# Minibinder mutations against a bacterial DUF6980 domain-containing protein

Target sequence: MSDHCCQMMNANLAGGETAIEYIPKFREYGIAVFDGGSSYIVIAHCPWCGVLLPESLREHWFSLLEDRGLEPDDQDIPEALRSDAWWKEAI

Starting binder sequence: SKYRSKMKTLIALLQQLQNAKDPEVRREIAERIYDMADAFLELLEEADPDDKEAKKYRQIVEIIVSLAEHIMEEWEEKQ

In silico complex, binder last:
Amino acid sequence: MSDHCCQMMNANLAGGETAIEYIPKFREYGIAVFDGGSSYIVIAHCPWCGVLLPESLREHWFSLLEDRGLEPDDQDIPEALRSDAWWKEAI
Amino acid sequence: SKYRSKMKTLIALLQQLQNAKDPEVRREIAERIYDMADAFLELLEEADPDDKEAKKYRQIVEIIVSLAEHIMEEWEEKQ
Repeated sequence: MSDHCCQMMNANLAGGETAIEYIPKFREYGIAVFDGGSSYIVIAHCPWCGVLLPESLREHWFSLLEDRGLEPDDQDIPEALRSDAWWKEAI
Repeated sequence: SKYRSKMKTLIALLQQLQNAKDPEVRREIAERIYDMADAFLELLEEADPDDKEAKKYRQIVEIIVSLAEHIMEEWEEKQ
């Protein structure tokens, strides 16, 4: 089964009470803080084990939509682009 | 909440640290993170023990400090 970089990351992402989140569609890790604004930051390292995390694919995802003439909120976006499938297939 | 501005500043500093290329700039930003985090944690220690908002902010501040430490360690290894 797919695991993140360490057990602390796996445990914190499985729990619902931490500020750390993972967005499978973008392969992106971030800190989400609900402070009445837009406090969110993509992180490059695991807070616990310190390893460099895989680079976010967010910009690549938007480039794929642009190449296909799609907007991010279009209803006919292929299902593979709504999950991690699109980048797992391209491995 | 009285913590929002401080958290927003810490988040901005972490973003700057992750993007900084100059070793002296990185060190200066990291020191600002540590100083602000220490002050922020002291403020959070004054909160009611049952204050769930303060507990959430404390967790996030500790995560930001850990990230800053790991970023600085990575750059030292590249030297």

The target is a bacterial DUF6980 domain-containing protein, possibly just one domain of it, and the binder is a helical minibinder of 79 residues. The site combines hydrophobic strand residues of the target, including V33 and I41, with loops that carry A19, D35 and the stretch from I43 to G50.

On binder helix 1, R4 meets target D35, M7 meets target V33, and I11, L14 and Q15 gather around target I41. Binder Q18 hydrogen-bonds to the target backbone at V42 and A44. Helix 3 lays I60, I63 and L67 across the hydrophobic surface, then brings H70, I71 and E74 up to target H45.

Every structure described here, and every gain, loss or tie, is computed rather than measured. Each round starts from the best design so far.

## Round 1: R4K

Binder R4, on helix 1, lies against target D35 and hydrogen-bonds to its backbone. With lysine there, the design ranks about the same, and the starting design stays. K4 reproduces both interactions, which suggests that they do not need arginine's guanidinium group.

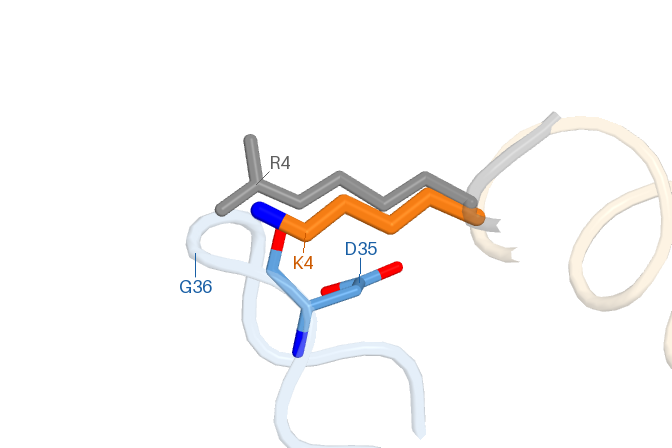
R4K beside target D35 and G36, with the old side chain in gray, the new one in orange and target residues in blue. In every panel, a dashed line is a polar contact in that particular model; the discussion ignores those that don't recur across predictions.

## Round 2: Y57W

Binder Y57, on helix 3, only grazes target V33, F34 and D35. The calculation has no real preference between tryptophan and tyrosine, so Y57 is retained. The larger ring rests more fully on target V33 and D35, but added contact in this spot appears to be worth little.

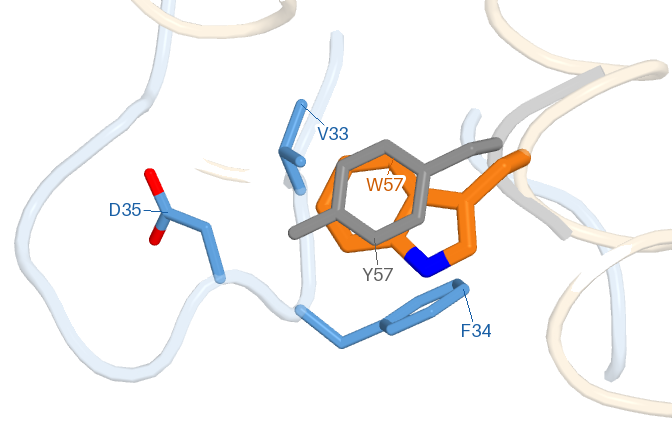
Y57W with target V33, F34 and D35.

## Round 3: R4M and I11V

Both mutations fall on helix 1, where R4 bonds to the backbone of target D35 and I11 touches target I41. The pair ranks level with the starting design and is not kept. M4 loses the hydrogen bond but lies along target F34 and D35, while the smaller V11 still reaches target I41. Unless the effects cancel, neither the bond nor isoleucine's extra carbon seems essential.

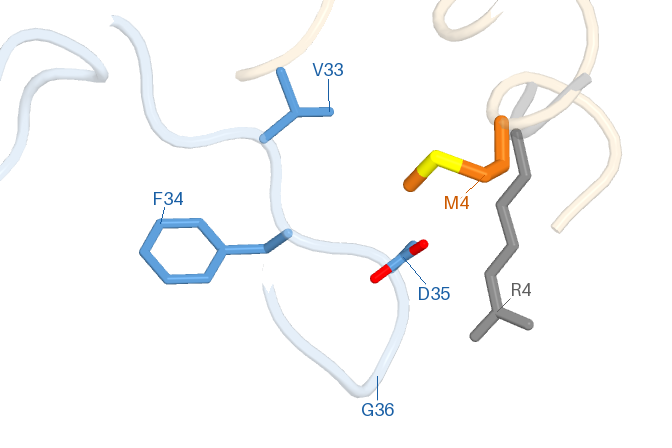
R4M near target V33, F34, D35 and G36.

## Round 4: L67I

Binder L67 sits on helix 3 against target I43, H45 and P47. The isoleucine variant ranks higher and becomes the best design so far. I67 keeps target I43 and P47 but gives up H45, and a turn away, binder I63 gains contact with target I31. The two side chains are the same size, so shape is the likely cause: branching nearer the backbone may let the helix settle better onto the hydrophobic patch.

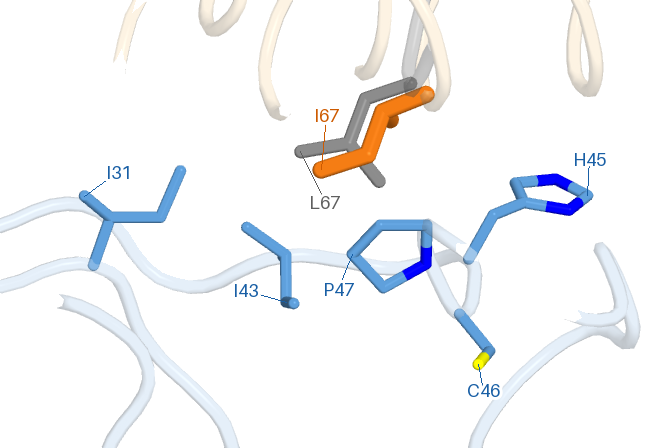
L67I among target I31, I43, H45, C46 and P47.

## Round 5: I63P

Binder I63, on helix 3, now contacts target I20, I31 and P47. Proline is strongly disfavored by the calculation and is dropped. The binder can no longer be placed reliably on the target. Proline lacks the amide hydrogen that a helix uses for its backbone bonds, so it probably distorts helix 3 while also removing much of a hydrophobic contact.

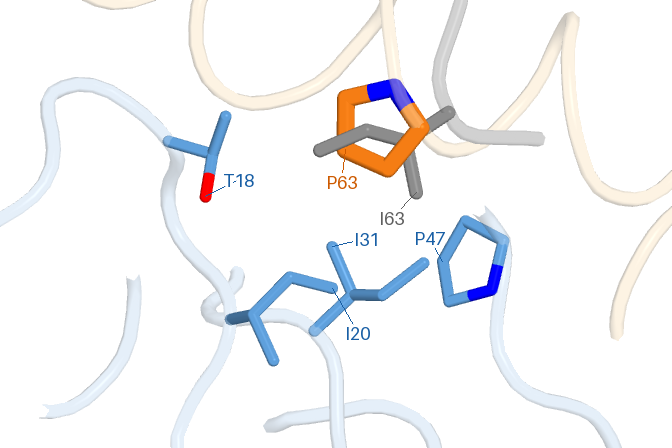
I63P with target T18, I20, I31 and P47.

## Round 6: I64L

The next residue on helix 3, I64, makes only glancing contact with target I31. Leucine here ranks far lower, so I64 stays. The prediction yields no dependable binding arrangement, and such a light contact does not explain so large a loss. Isoleucine's shape may matter to the packing of the binder's own helices, though this is conjecture.

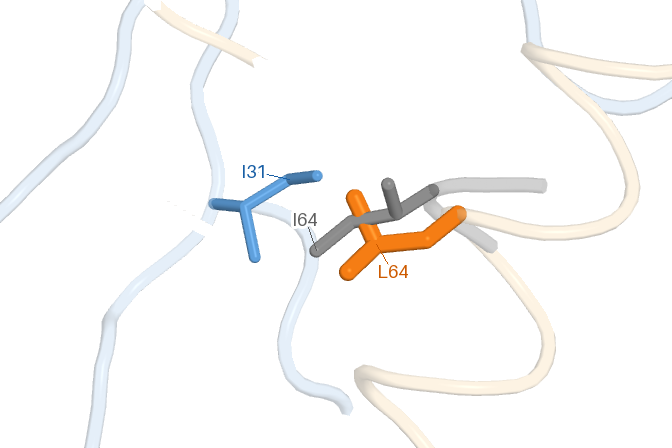
I64L next to target I31.

## Round 7: R4Q and L14R

In the model of the best design so far, binder R4 just brushes target D35 and G36, while L14, further along helix 1, rests on target I41. The double mutant is far inferior by the score and is discarded. Its position on the target is uncertain. Since position 4 has tolerated other residues, suspicion falls on L14R, which puts a charge against a hydrophobic strand residue, but it is not tested alone.

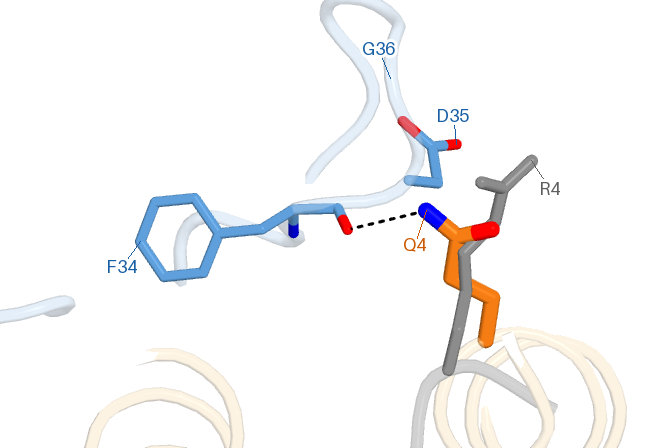
R4Q near target F34, D35 and G36.

## Round 8: F40E and Q59L

Binder F40, on helix 2, has no consistent contact with the target, and Q59, on helix 3, leans on target T18. The ranking is essentially unchanged, and neither mutation is carried forward. E40 also stays clear of the target, while L59 merely skims target E17 and A19. Position 59 seems to lie at the rim, where leucine finds little surface to bury.

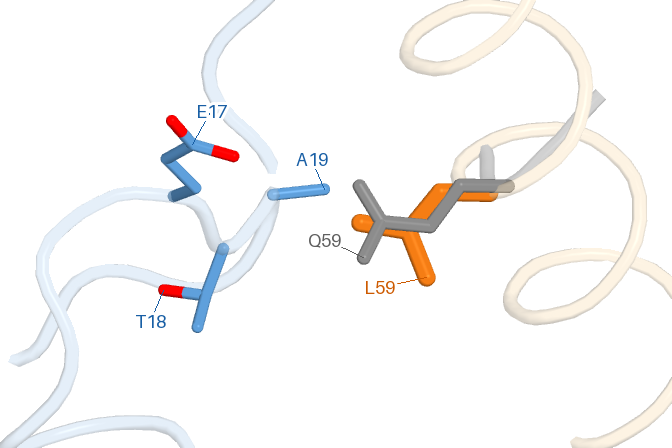
Q59L alongside target E17, T18 and A19.

## Round 9: R4K and I63L

Binder R4 is in light contact with target D35 and G36, and I63 sits against target I20, I31 and P47. This variant roughly ties with the best design so far, which stays. K4 hydrogen-bonds to the backbone of target D35, and L63 keeps target I20 and P47 while trading I31 for W48. Given that R4K was neutral earlier, position 63 apparently accepts another aliphatic side chain of similar size.

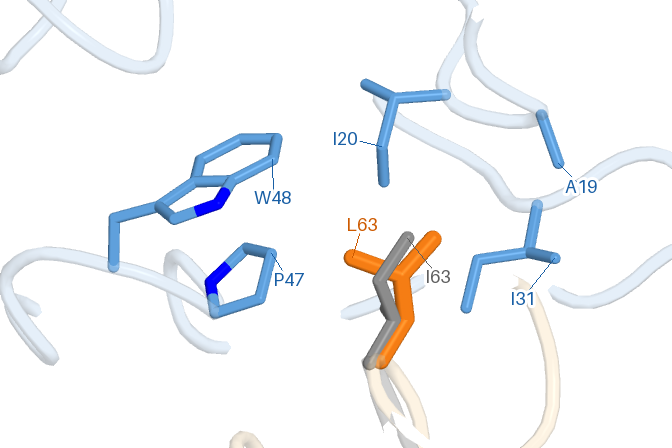
I63L among target A19, I20, I31, P47 and W48.

## Round 10: E69G

Binder E69 is on helix 3 but does not regularly touch the target. Glycine is neither favored nor disfavored, and E69 remains. G69 makes no lasting target contact either. Glycine generally destabilizes helices, but any such cost fails to show in this ranking.

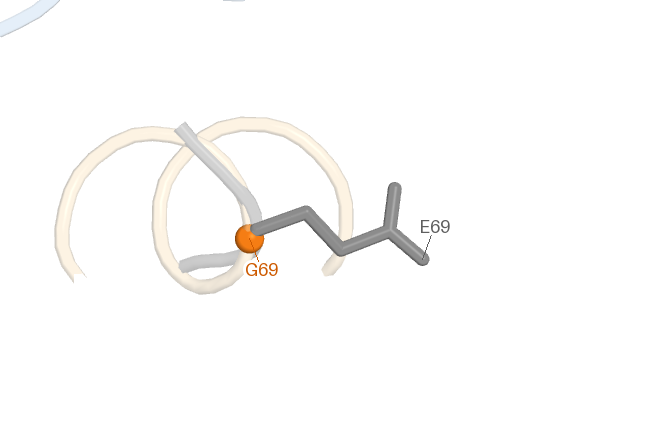
E69G, with no target residue near enough to be drawn.

## Round 11: I63K

Lysine replaces binder I63, the helix 3 residue that meets target I20, I31 and P47. The design ranks far lower and is set aside. No trustworthy model of the complex emerges. Lysine suits helices well, so the likely trouble is its charged tip, which would have to shed water to sit among nonpolar side chains.

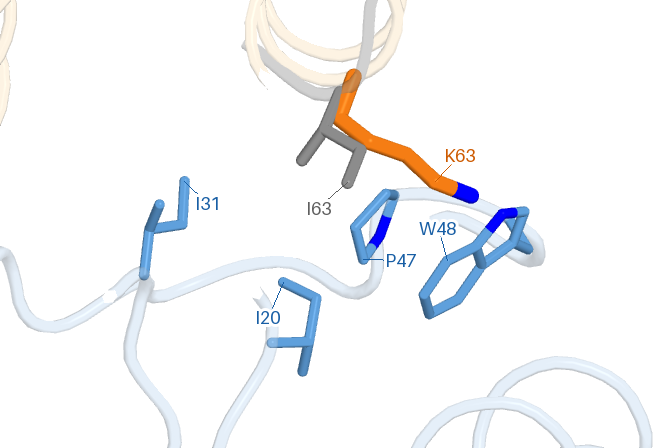
I63K laid onto the earlier design's pose, with target I20, I31, P47 and W48.

## Round 12: K56L and I67W

On helix 3, K56 has no stable partner on the target, whereas I67 fits against target I43 and P47. The calculation strongly disfavors the pair, and both original residues stay. The binder's placement becomes unreliable. Tryptophan is plausibly too bulky for a position that distinguishes even leucine from isoleucine, although a contribution from K56L cannot be excluded.

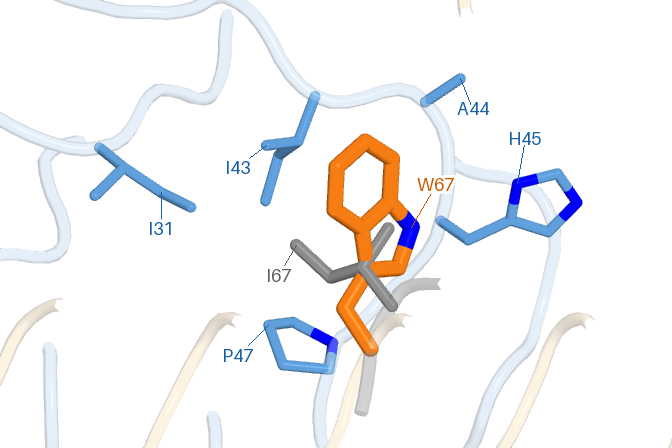
I67W with target I31, I43, A44, H45 and P47.

## Round 13: R58G and I71L

Binder R58 makes no regular target contact, and I71, also on helix 3, touches target H45. Together the mutations are inferior by the score and are not adopted. L71 still touches target H45 and G58 remains out of contact, so the contacts leave the loss unexplained. Glycine may loosen the helix, or leucine may fit less well.

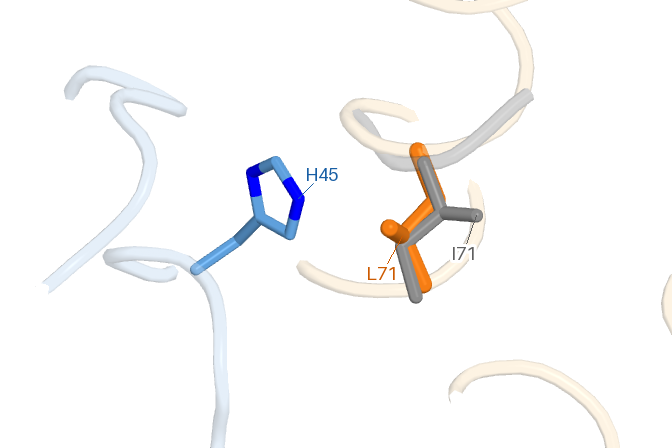
I71L beside target H45.

## Round 14: M7Q and E74R

Binder M7, on helix 1, grazes target V33, while E74, on helix 3, lies against target H45 and hydrogen-bonds to it. The variant ranks lower, leaving the best design so far in place.

Q7 contacts target V33 and bonds to the backbone of target F34. Binder Y57 gains a bond to that backbone too, and binder I60 now touches the same residue. R74, however, leaves target H45 for target L52. The lost glutamate–histidine bond may outweigh the new contacts, though the two mutations are not separated.

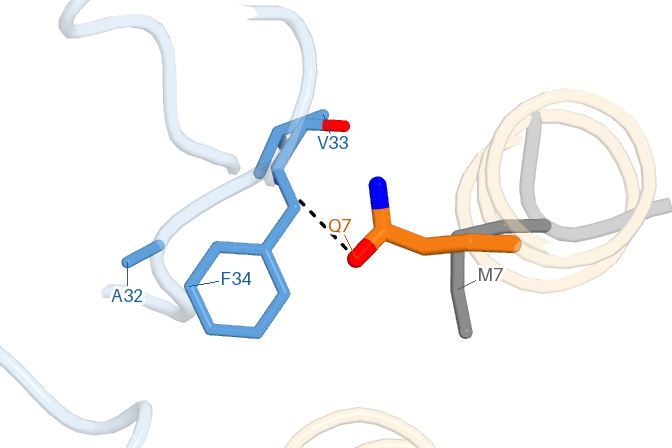
M7Q near target A32, V33 and F34.

## Round 15: Y57N and I63M

On helix 3, Y57 lightly touches target D35, and I63 contacts target I20, I31 and P47. This pair is superior by the score, and both mutations join L67I in the best design so far.

N57 has no persistent target contact. M63 keeps target I31 and P47 and exchanges I20 for W48, while binder I60 gains target I31. Flexible, nonpolar methionine may suit the patch because it reaches target W48 without giving up I31, as leucine did not manage to do. Y57N may also contribute.

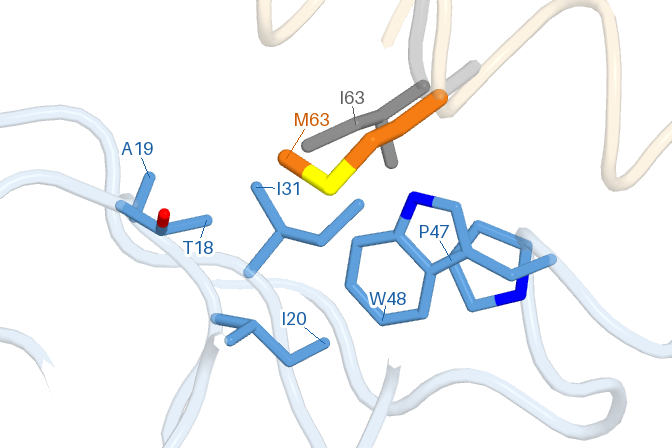
I63M among target T18, A19, I20, I31, P47 and W48.

## Round 16: R4N

In the updated model, binder R4 rests against target D35. Asparagine leaves the ranking about where it was, so arginine stays. N4 still meets target D35, and binder K8 now touches that residue too. A short neutral side chain serving about equally well suggests that position 4 needs neither length nor charge.

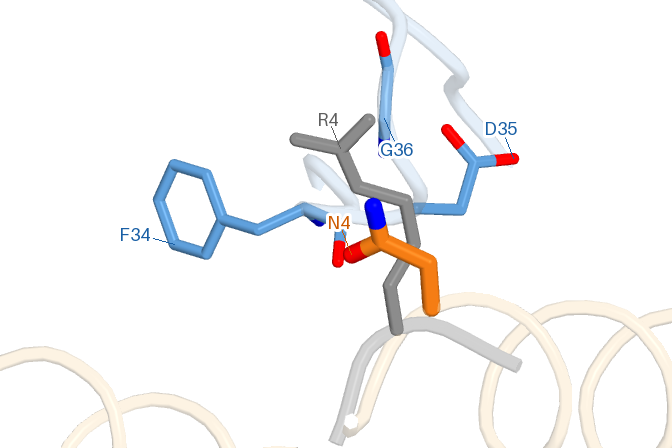
R4N with target F34, D35 and G36.

## Round 17: R4V and I60D

Binder R4 touches target D35, and I60, on helix 3, covers target A19, I31 and V33. The combination ranks far lower and is rejected. V4 maintains the contact with target D35, but D60 loses the hydrophobic contacts and instead hydrogen-bonds to the backbone of target F34. Given the tolerance of position 4, I60D is the likelier cause: a hydrogen bond probably cannot repay lost packing and a charge beside nonpolar surface.

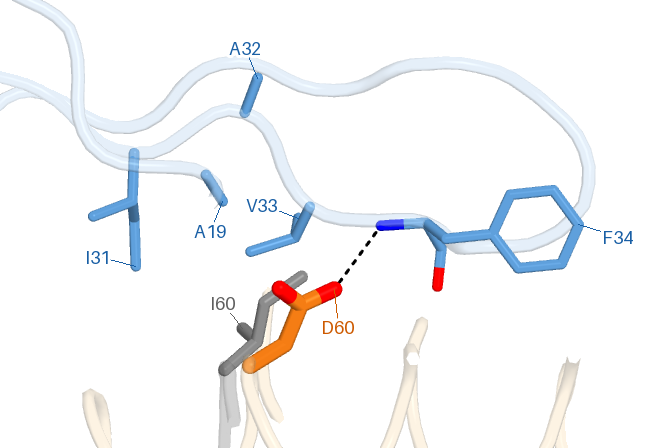
I60D with target A19, I31, A32, V33 and F34.

## Round 18: I11L and R27Y

Binder I11, on helix 1, lies against target V33 and I41, while R27, on helix 2, has no consistent target contact. The calculation favors the pair, which is carried forward. L11 only brushes target V33, S39 and I41, and Y27 stays off the interface, so the contacts do not account for the gain. Leucine's greater helix propensity, or an effect of tyrosine within the binder, could be responsible.

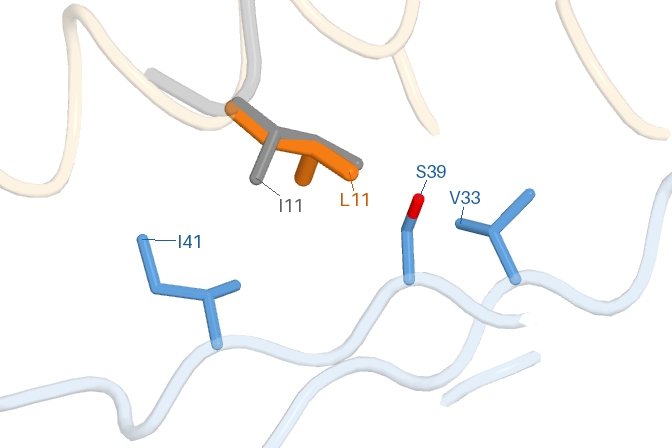
I11L beside target V33, S39 and I41.

## The design with I11L, R27Y, Y57N, I63M and L67I

The best design overall comes from round 18. It ranks far higher than the starting design, and its interface is predicted with confidence.

Final binder sequence: SKYRSKMKTLLALLQQLQNAKDPEVRYEIAERIYDMADAFLELLEEADPDDKEAKKNRQIVEMIVSIAEHIMEEWEEKQ

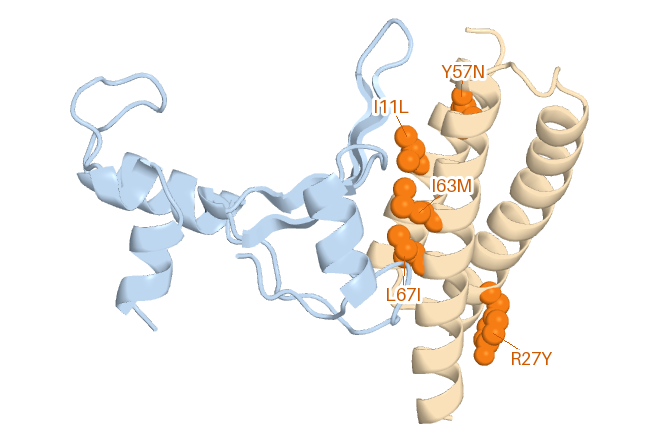
The whole final complex, with the target in pale blue, the binder in pale orange and side chains that differ from the start as orange spheres.

## What this target wants from a binder

The predictions favor a ridge of medium-sized nonpolar side chains on binder helix 3. In the final model, I60 covers target A19 and V33, M63 reaches target T18, I31, P47 and W48, and I67 meets target I43 and P47. Isoleucine is preferred to leucine at binder position 67, and strongly so at 64. Position 63 accepts isoleucine, leucine or methionine, the last ranking higher in combination with Y57N.

On helix 1, M7 meets target V33, and L14 and Q15 lie against target I41, with an aliphatic residue nearby at position 11. Polar side chains supply the modelled hydrogen bonds: binder Q18 to the backbone of target V42 and A44, H70 to the backbone of target P47, and E74 to target H45, which binder I71 also touches. Binder Q18 and H70 are never mutated, so their value is inferred from the structures alone. Binder positions 4, 40, 57, 59 and 69 appear permissive.

The calculation argues most directly against proline or lysine at binder position 63 and leucine at 64. Paired mutations also caution against a charge at 14 or 60, a bulky ring at 67, charge reversal at 74, and R58G combined with I71L. Extra contacts around target F34 and D35 bring no evident reward, so the predictions favor preserving the fit of the nonpolar ridge first.